Redesigning a nanobody against SdpR

The target is the bacterial transcriptional repressor SdpR.

Target sequence: MPFGDTFKALSDPTRREILSLLRQGSMTAGQIVEHFDTTGATISHHLNILRQAGLIEDRKSGKYIYYELNTTVFQEVLSWLQTLMEEQHHEKDQ

Starting nanobody, numbered sequentially along its chain: QVQLQESGGGLVQAGGSLRLSCAASGTISSTAAMGWYRQAPGKEREFVATISSDGITLYADSVKGRFTISRDNAKNTVYLQMNSLKPEDTAVYYCAVKQRVRGSEDEYETYWGQGTQVTVSS

A model of the two together, with the target as the first chain:
């Protein structure tokens, strides 16, 4: 079952919003929490789901953990979706 | 203790524009995110937009492309430029600041303004 964990992670609107934030730059959990009307524990739970799905990575810098997008997984999903579309003129060099 | 003062609401025809402002004072963290929420009569408060001190933004899907959030860090003021307004945007708009409780790693508190009415008529 390709990308099952990825699609589960993307199904939640809060997780998609977290990804929208991280597209703009890396952030600590605390910086992320400030954008949402929910608890830090709830955001930490979402971050764990996204990390387990491979959609984000964590990086320690000093005493803080920063989160950032893992664009490789997104590229793999896009590539798979393109193979489902049988369009000869849209193939690109690899 | 944080105090928030909204301004700029009013009555506007559909397709028009308004600019909301919210000045924050008191013990606000210079790095806190600031944002806007709205509540129509009989409905739950809903998220509109937030912006971090370094300019990272988040928008509700219903306002993307029409609303722009910005801030002036020197004045601790957040703005919401609302273009292409629709009757569905009619609501009381609330300014909000969420910041970490001093001395805690995972406790947060949210401060709310009194709200400013935006009414969009056809």
């Amino acid at each position: 079952m390709p990308f099952g964990d990825t699609f589960k992670a993307l199904s939640d609107p809060t997780r998609r919003e977290i990804l929208s934030l991280l597209r703009q730059g890396s952030m600590t959990a605390g910086q992320i929490v400030e954008h949402f009307d929910t608890t830090g524990a709830t955001i930490s739970h979402h971050l764990n789901i996204l990390r387990q799905a491979g959609l984000i990575e964590d990086r320690k810098s000093g005493k803080y953990i920063y989160y950032e997008l893992n664009t490789t997984v997104f590229q793999e999903v896009l590539s798979w979706l393109q193979t489902l579309m049988e369009e000869q003129h849209h193939e690109k060099d690899q | 203790q944080v105090q928030l003062q909204e301004s700029g609401g009013g009555l506007v025809q559909a397709g028009g524009s308004l600019r909301l402002s919210c000045a924050a004072s008191g013990t606000i963290s210079s790095t806190a995110a600031m944002g806007w929420y709205r509540q129509a009569p009989g409905k739950e408060r809903e998220f509109v937009a937030t912006i971090s001190s370094d300019g990272i933004t988040l928008y509700a899907d219903s306002v993307k492309g029409r609303f722009t959030i910005s801030r002036d860090n020197a004045k601790n003021t957040v703005y919401l430029q609302m273009n292409s307004l629709k009757p569905e945007d009619t609501a009381v708009y609330y300014c909000a600041v969420k910041q970490r409780v001093r001395g805690s790693e995972d406790e947060y508190e949210t401060y709310w303004g009194q709200g400013t009415q935006v009414t969009v008529s056809s």

All structures and binding effects described here are computed estimates, with no experimental testing behind them.

How does A33S/T50D change the nanobody's affinity for the target? It probably lowers it sharply. In the starting design, the binder's A33 in CDR1 rests against target E34 and forms a backbone hydrogen bond with it, while T50 in CDR2 hydrogen-bonds to target H35. The candidate has no reliable modeled pose. Burying an aspartate near this acidic surface could be costly, but the two replacements cannot be judged separately.

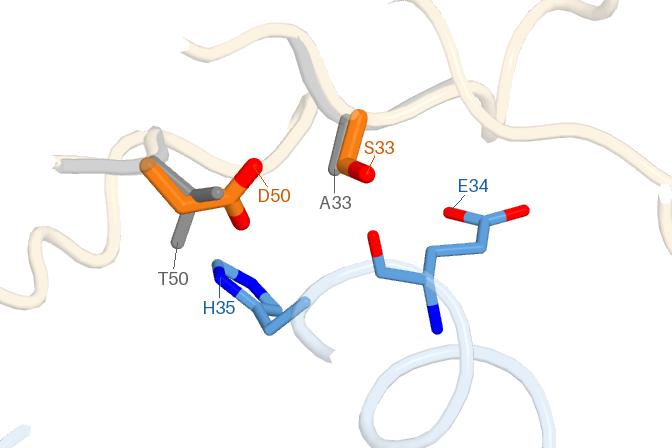
A33S/T50D laid onto the earlier pose near target E34 and H35, with old side chains gray, new ones orange and target residues blue. Dashes in these pictures mark polar contacts in a single prediction; some don't hold up in repeat predictions, and the text doesn't count them.

Does the S52D/D54R variant hold on to the target more tightly? The prediction is yes. In CDR2, S52 only grazes target H35, whereas D52 lies against it and forms a hydrogen bond. The binder's D54 has no lasting contact, but the longer R54 hydrogen-bonds to target Q31 and the backbone of S26. Either or both may explain the gain, and the pair is carried into the new running best.

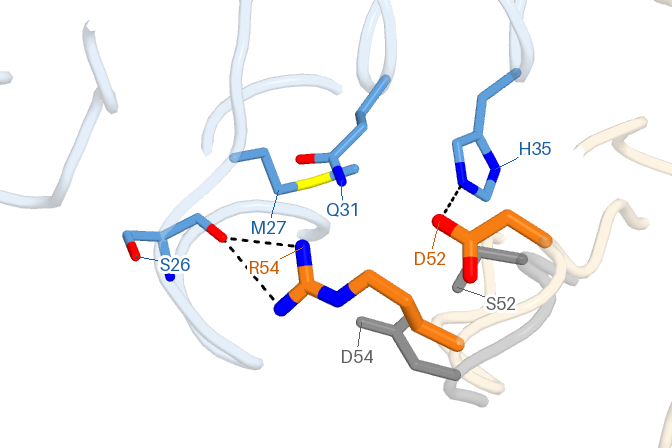
S52D/D54R with target S26, M27, Q31 and H35.

With I51D/Y108N, would the binder hold the target more firmly? No, it is expected to hold far less firmly. The binder's I51 in CDR2 hardly meets target H35, while Y108 in CDR3 leans on target V33 and E34. No dependable pose emerges. Position 51 usually points into a nanobody's core, where a charge is unwelcome, and asparagine gives up the aromatic surface at 108, so either could be responsible.

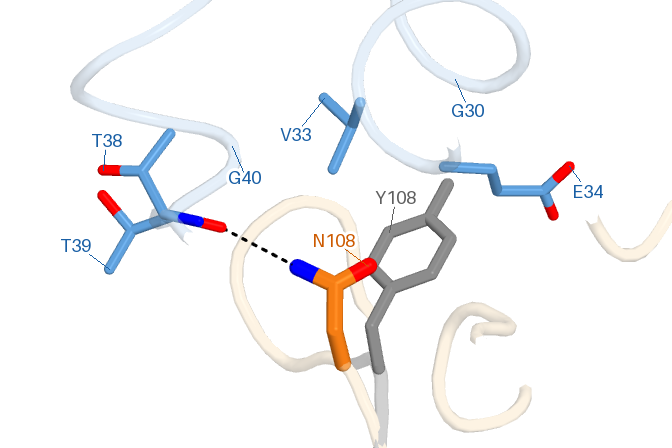
Y108N beside target G30, V33, E34, T38, T39 and G40.

Does T50A/T57W/K98M strengthen the binder's hold? No, predicted binding gets much weaker. The binder's T50 hydrogen-bonds to target H35, and T57 in CDR2 makes a backbone bond with target Q24. K98 in CDR3 bonds to the target backbone at V33, F36 and T38. The candidate cannot be placed with confidence. Alanine and methionine lack the polar groups behind the bonds at 50 and 98, a plausible cause, though the bulky tryptophan may also contribute.

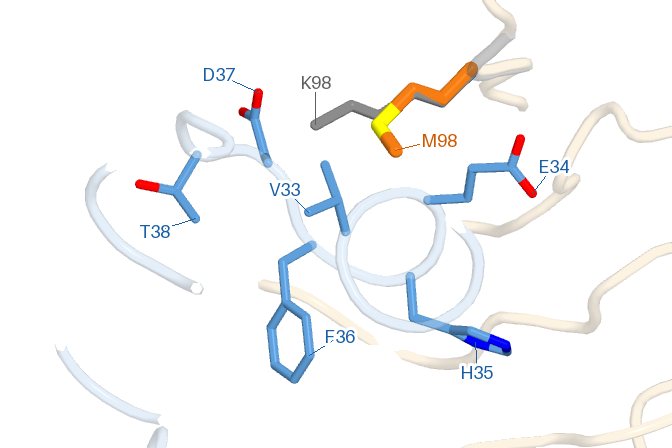
K98M, overlaid on the earlier pose, with target V33, E34, H35, F36, D37 and T38.

How does L58N change affinity? It probably lowers it a great deal. The binder's L58 in CDR2 nestles against target E17, L21 and F36, and with asparagine there the modeled complex becomes uncertain. This replacement stands alone, so the loss belongs to position 58. A small polar amide is presumably a poor partner for a patch built around a leucine and a phenylalanine.

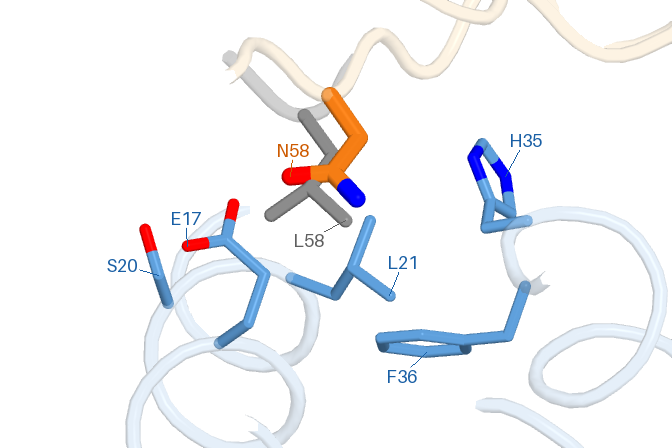
L58N among target E17, S20, L21, H35 and F36.

Does the T110K variant grip the target more tightly? Yes, according to the prediction. T110 in the binder's CDR3 only brushes D37, an acidic residue in a target loop. Lysine is long enough to lie along D37 and form a salt bridge with it, which likely accounts for the improvement. K110 joins the running best.

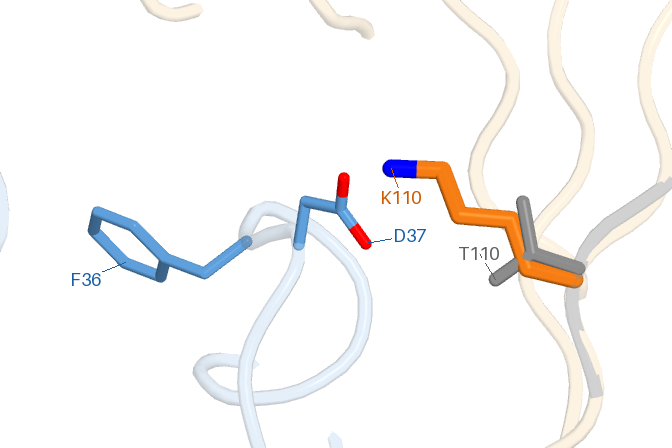
T110K next to target F36 and D37.

Would R54K/L58A give the binder a firmer hold? No, the modeled hold is far less firm. The binder's R54 bonds to target Q31 and the backbone of S26, and L58 covers target E17, L21 and F36. The candidate settles into no trustworthy pose. Lysine keeps the charge at 54, while alanine removes most of the side chain at 58. Given L58N, the alanine is the likelier culprit, although it is not isolated here.

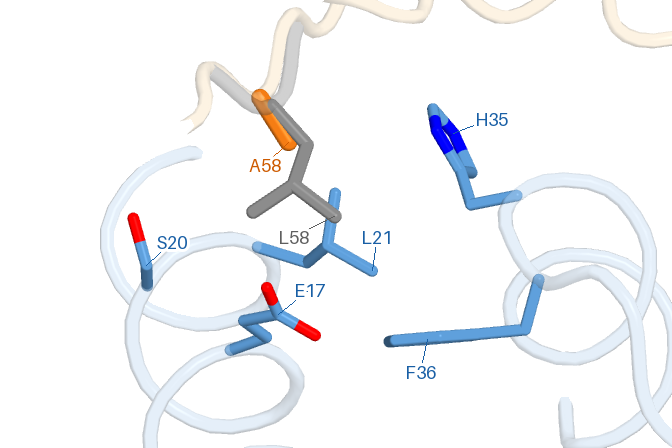
L58A, set onto the earlier pose, with target E17, S20, L21, H35 and F36.

Does I51F/D52S strengthen binding? No, binding is computed to be much weaker. The binder's I51 has only a glancing contact with target H35, whereas D52 presses against that histidine and hydrogen-bonds to it. The candidate's position on the target is unresolved. Returning to serine probably forfeits that bond, but the starting design binds with S52 in the model, so crowding by phenylalanine may matter too.

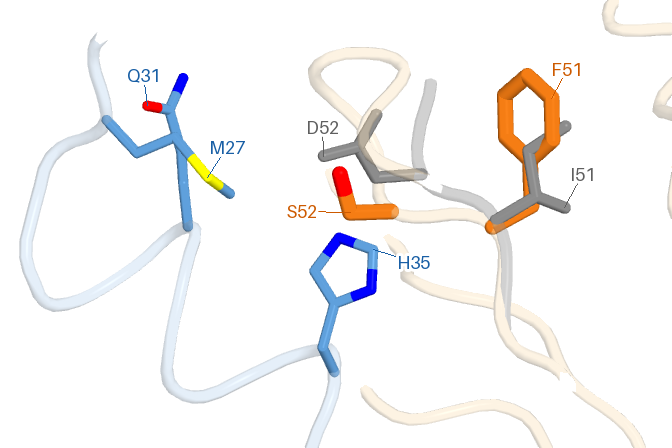
I51F/D52S superimposed on the earlier pose near target M27, Q31 and H35.

What does L58F do to affinity? It probably reduces it severely. The binder's leucine fits against target E17, L21 and F36, but phenylalanine yields no convincing pose. Both side chains are hydrophobic, so that property alone is evidently not enough. The site seems to select for size and shape, and a rigid ring may not fit.

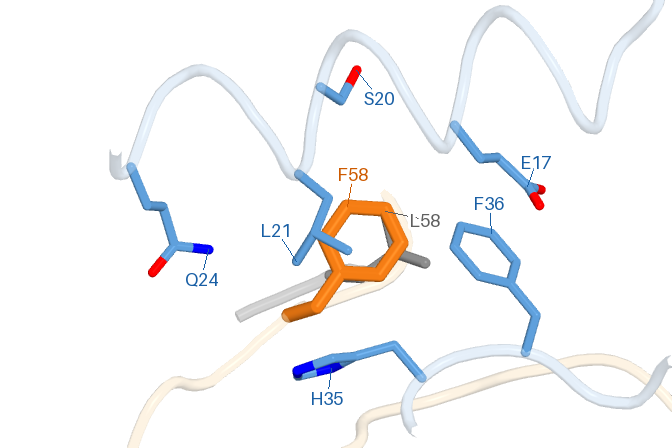
L58F with target E17, S20, L21, Q24, H35 and F36.

Does the Y108W variant hold on more tightly? Seemingly not; its predicted grip stays similar. The binder's tyrosine rests on target V33 and E34, while tryptophan rests on G30 and V33 of the same helix. The larger ring appears to exchange one contact for another without a net benefit, and the running best keeps Y108.

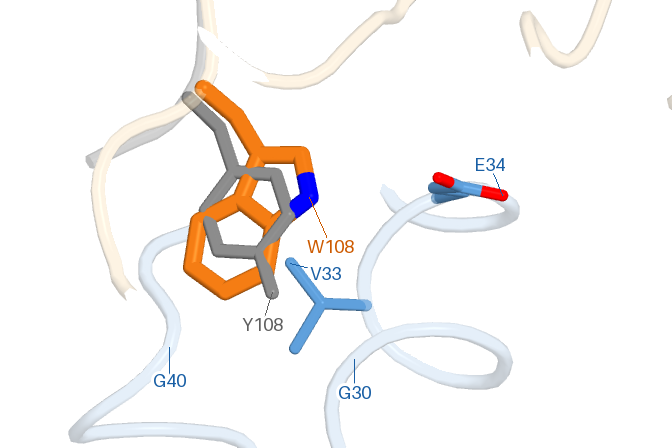
Y108W near target G30, V33, E34 and G40.

With K98N, would the binder hold more firmly? No, less firmly in the model. The binder's K98 bonds to the target backbone at V33, F36 and T38 and lies against V33 and E34. Asparagine bonds to the backbone at V33, E34 and F36, but loses the reach to T38 and the packing on V33. Lysine's positive tip probably suits the backbone oxygens at the end of this helix better than a short, neutral amide does.

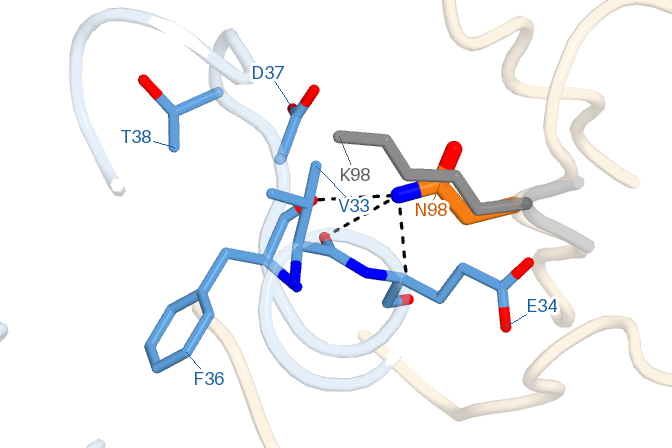
K98N with target V33, E34, F36, D37 and T38.

Does I56Y/L58I/K110Y strengthen the hold on the target? No, it is predicted to weaken it greatly. In CDR2, I56 touches target L21, Q24 and M27, and tyrosine trades L21 for G25. The binder's I58 keeps leucine's partners and adds target H35. Y110 replaces the salt bridge to target D37 with bonds to the backbone of F36 and D37. The lost charge pair may matter, but the contacts do not explain so large a drop.

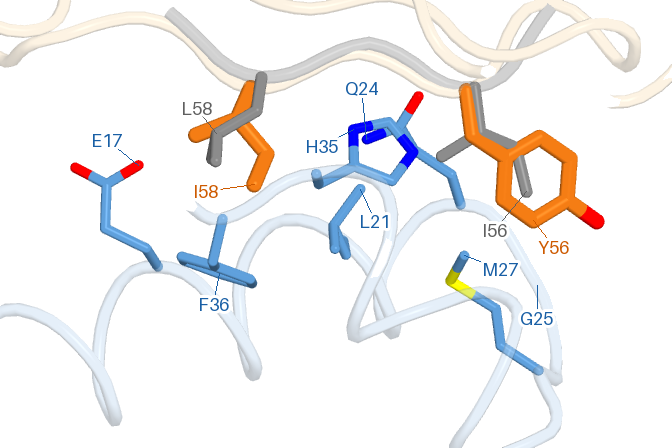
I56Y/L58I with target E17, L21, Q24, G25, M27, H35 and F36.

How does K98S/R100A affect affinity? It probably cuts it sharply. Both replacements remove positive charge from CDR3, where K98 bonds to the target backbone and R100 sits just within reach of target E34. No reliable binding arrangement is found. Serine is likely too short to do lysine's job, in keeping with K98N, though the arginine's share is unknown.

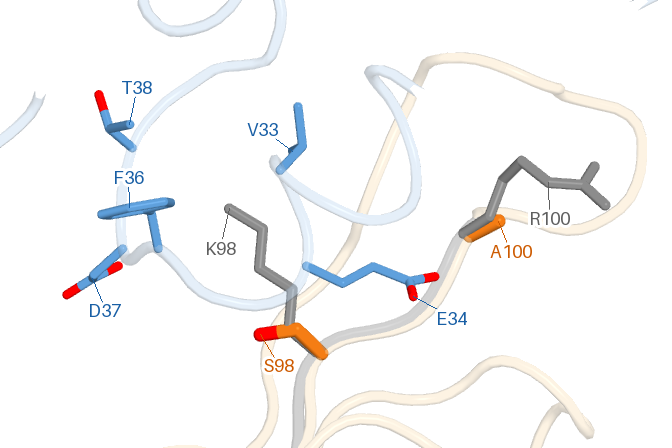
K98S/R100A placed on the earlier pose beside target V33, E34, F36, D37 and T38.

Does the A33T/T50N variant hold the target more tightly? Seemingly yes, in the model. The binder's T33 makes less contact with target E34 than alanine does. N50 keeps threonine's hydrogen bond to target H35 and adds one to that residue's backbone, a plausible source of the gain, though it is not tested alone.

Neighboring contacts shift too. The binder's framework residue Y37 goes from touching target D37 to hydrogen-bonding with it, I56 reaches target H35, and T57 gains a bond to target Q24. The binder's R54 loses its bond to target S26, and K98 no longer leans on target V33. Both replacements enter the running best.

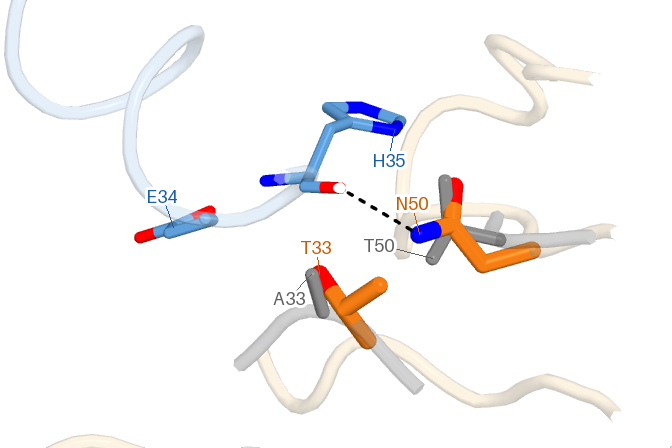
A33T/T50N with target E34 and H35.

Would Q99E make the binder hold more firmly? No, it is expected to hold about as firmly as before. Although position 99 lies in CDR3 right beside K98, neither glutamine nor glutamate makes a persistent contact with the target. The added charge seems too remote to matter, and the running best retains Q99.

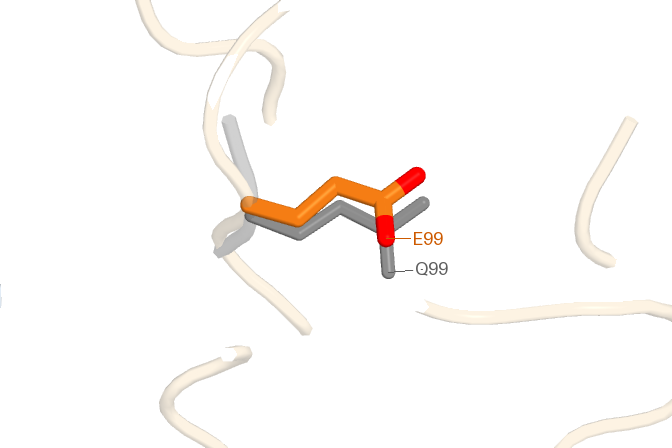
Q99E, with no target residue close enough to be drawn.

Does G55L/L58V/Y108W strengthen binding? No, modeled binding becomes far weaker. The binder's G55 in CDR2 skims target Q24, L58 sits on target E17, L21 and F36, and Y108 touches target E34. The candidate has no well-defined pose. Since Y108W alone made little difference earlier, suspicion falls on valine's shorter reach or on the loss of a glycine that may help CDR2 turn.

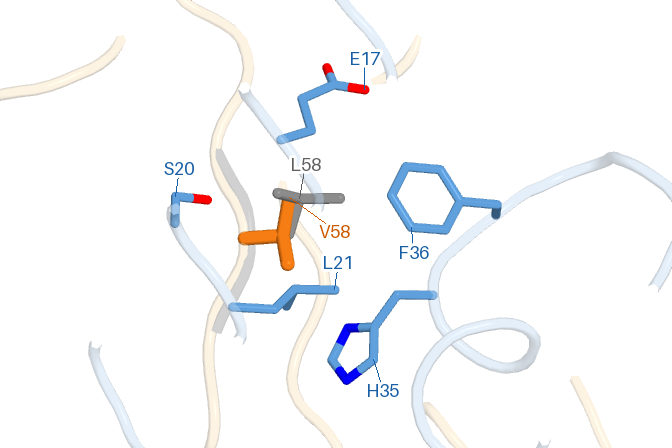
L58V, mapped onto the earlier pose, among target E17, S20, L21, H35 and F36.

How does I56S/K98E change affinity? It probably lowers it drastically. The binder's I56 covers target L21, Q24, M27 and H35, and K98 bonds to the target backbone at V33 and F36. The prediction cannot settle on a complex. Serine strips away nonpolar surface, while glutamate brings negative charge toward backbone oxygens and target E34, and either might be enough.

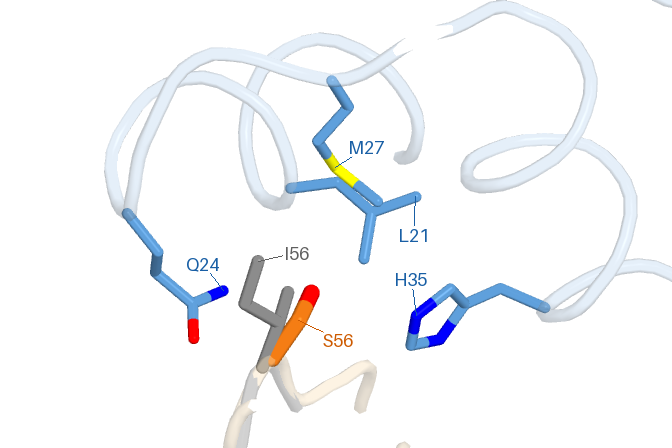
I56S, laid over the earlier pose, with target L21, Q24, M27 and H35.

Does the R54Q/L58F/Y108D variant cling more tightly? Seemingly not; its computed grip loosens greatly. In the running best, R54 bonds to target Q31, L58 meets target E17, L21 and F36, and Y108 lies on target E34. No credible pose results. L58F was very damaging by itself and could explain this, while an aspartate near target E34 may add repulsion.

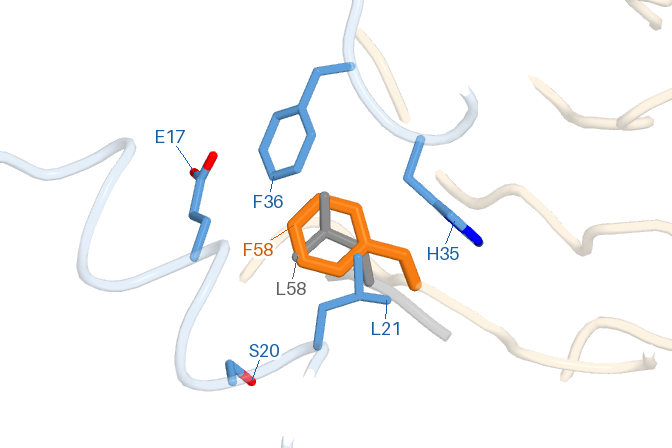
L58F beside target E17, S20, L21, H35 and F36.

With I56V/S104D/Y108F, would the binder hold the target more firmly? Yes, more firmly by prediction. The binder's V56 gives up target L21 but keeps Q24, M27 and H35. Position 104 in CDR3 stays clear of the target before and after, and F108 rests on target V33 as well as E34. Elsewhere, the binder's R100 gains a bond to the backbone of target G30, while R54 loses its bond to target Q31. A better seating of CDR3 may explain the gain, but no single replacement can take the credit. All three are kept.

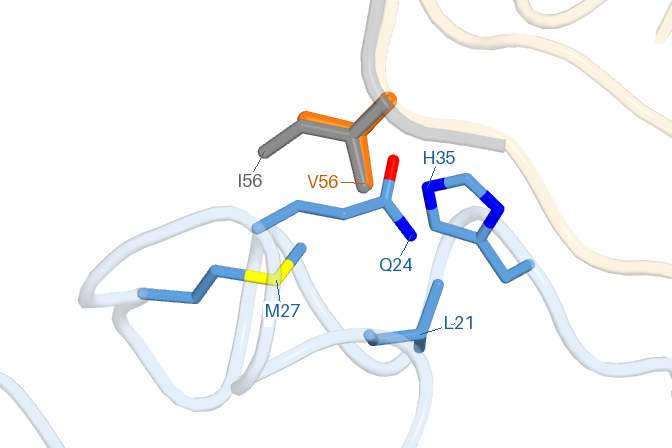
I56V with target L21, Q24, M27 and H35.

This last candidate is the best overall. It carries A33T/T50N/S52D/D54R/I56V/S104D/Y108F/T110K, has a confidently modeled interface, and is predicted to bind far better than the starting design.

Final sequence: QVQLQESGGGLVQAGGSLRLSCAASGTISSTATMGWYRQAPGKEREFVANIDSRGVTLYADSVKGRFTISRDNAKNTVYLQMNSLKPEDTAVYYCAVKQRVRGDEDEFEKYWGQGTQVTVSS

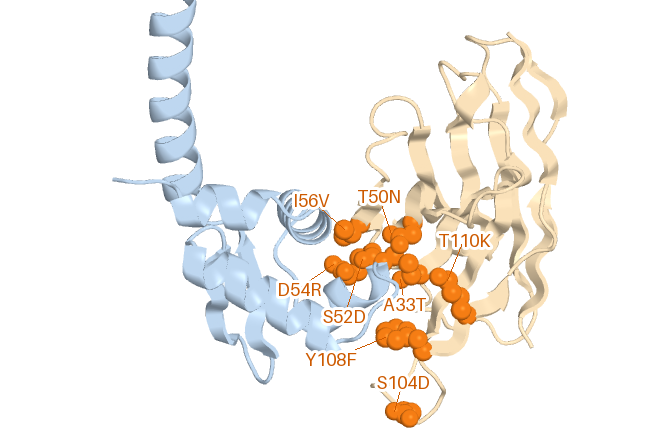
The whole final complex, with the target pale blue, the binder pale orange and side chains that differ from the start as orange spheres.

What, then, does SdpR want from a binder? In CDR2, the predictions favor leucine at 58 against target E17, L21 and F36, and a compact nonpolar side chain at 56 over target Q24, M27 and H35. Beside them, the binder's T57 bonds to target Q24 and R54 rests on target Q31. Target H35 is best served by hydrogen-bonding partners, here N50 and D52, even though D52 sits near the like charge of target E34.

In CDR3, the predictions favor long, positively charged side chains: K98 for the target backbone at V33 and F36, R100 for a salt bridge with target E34, and K110 for one with target D37, which the framework's Y37 also hydrogen-bonds. An aromatic ring at binder position 108 suits the surface around target V33.

The clearest things to avoid are a polar or bulkier residue at binder position 58 and a short, neutral one at 98. Every candidate that alters either position is predicted to bind more weakly, as are those that replace I51, although that residue is only ever changed alongside another.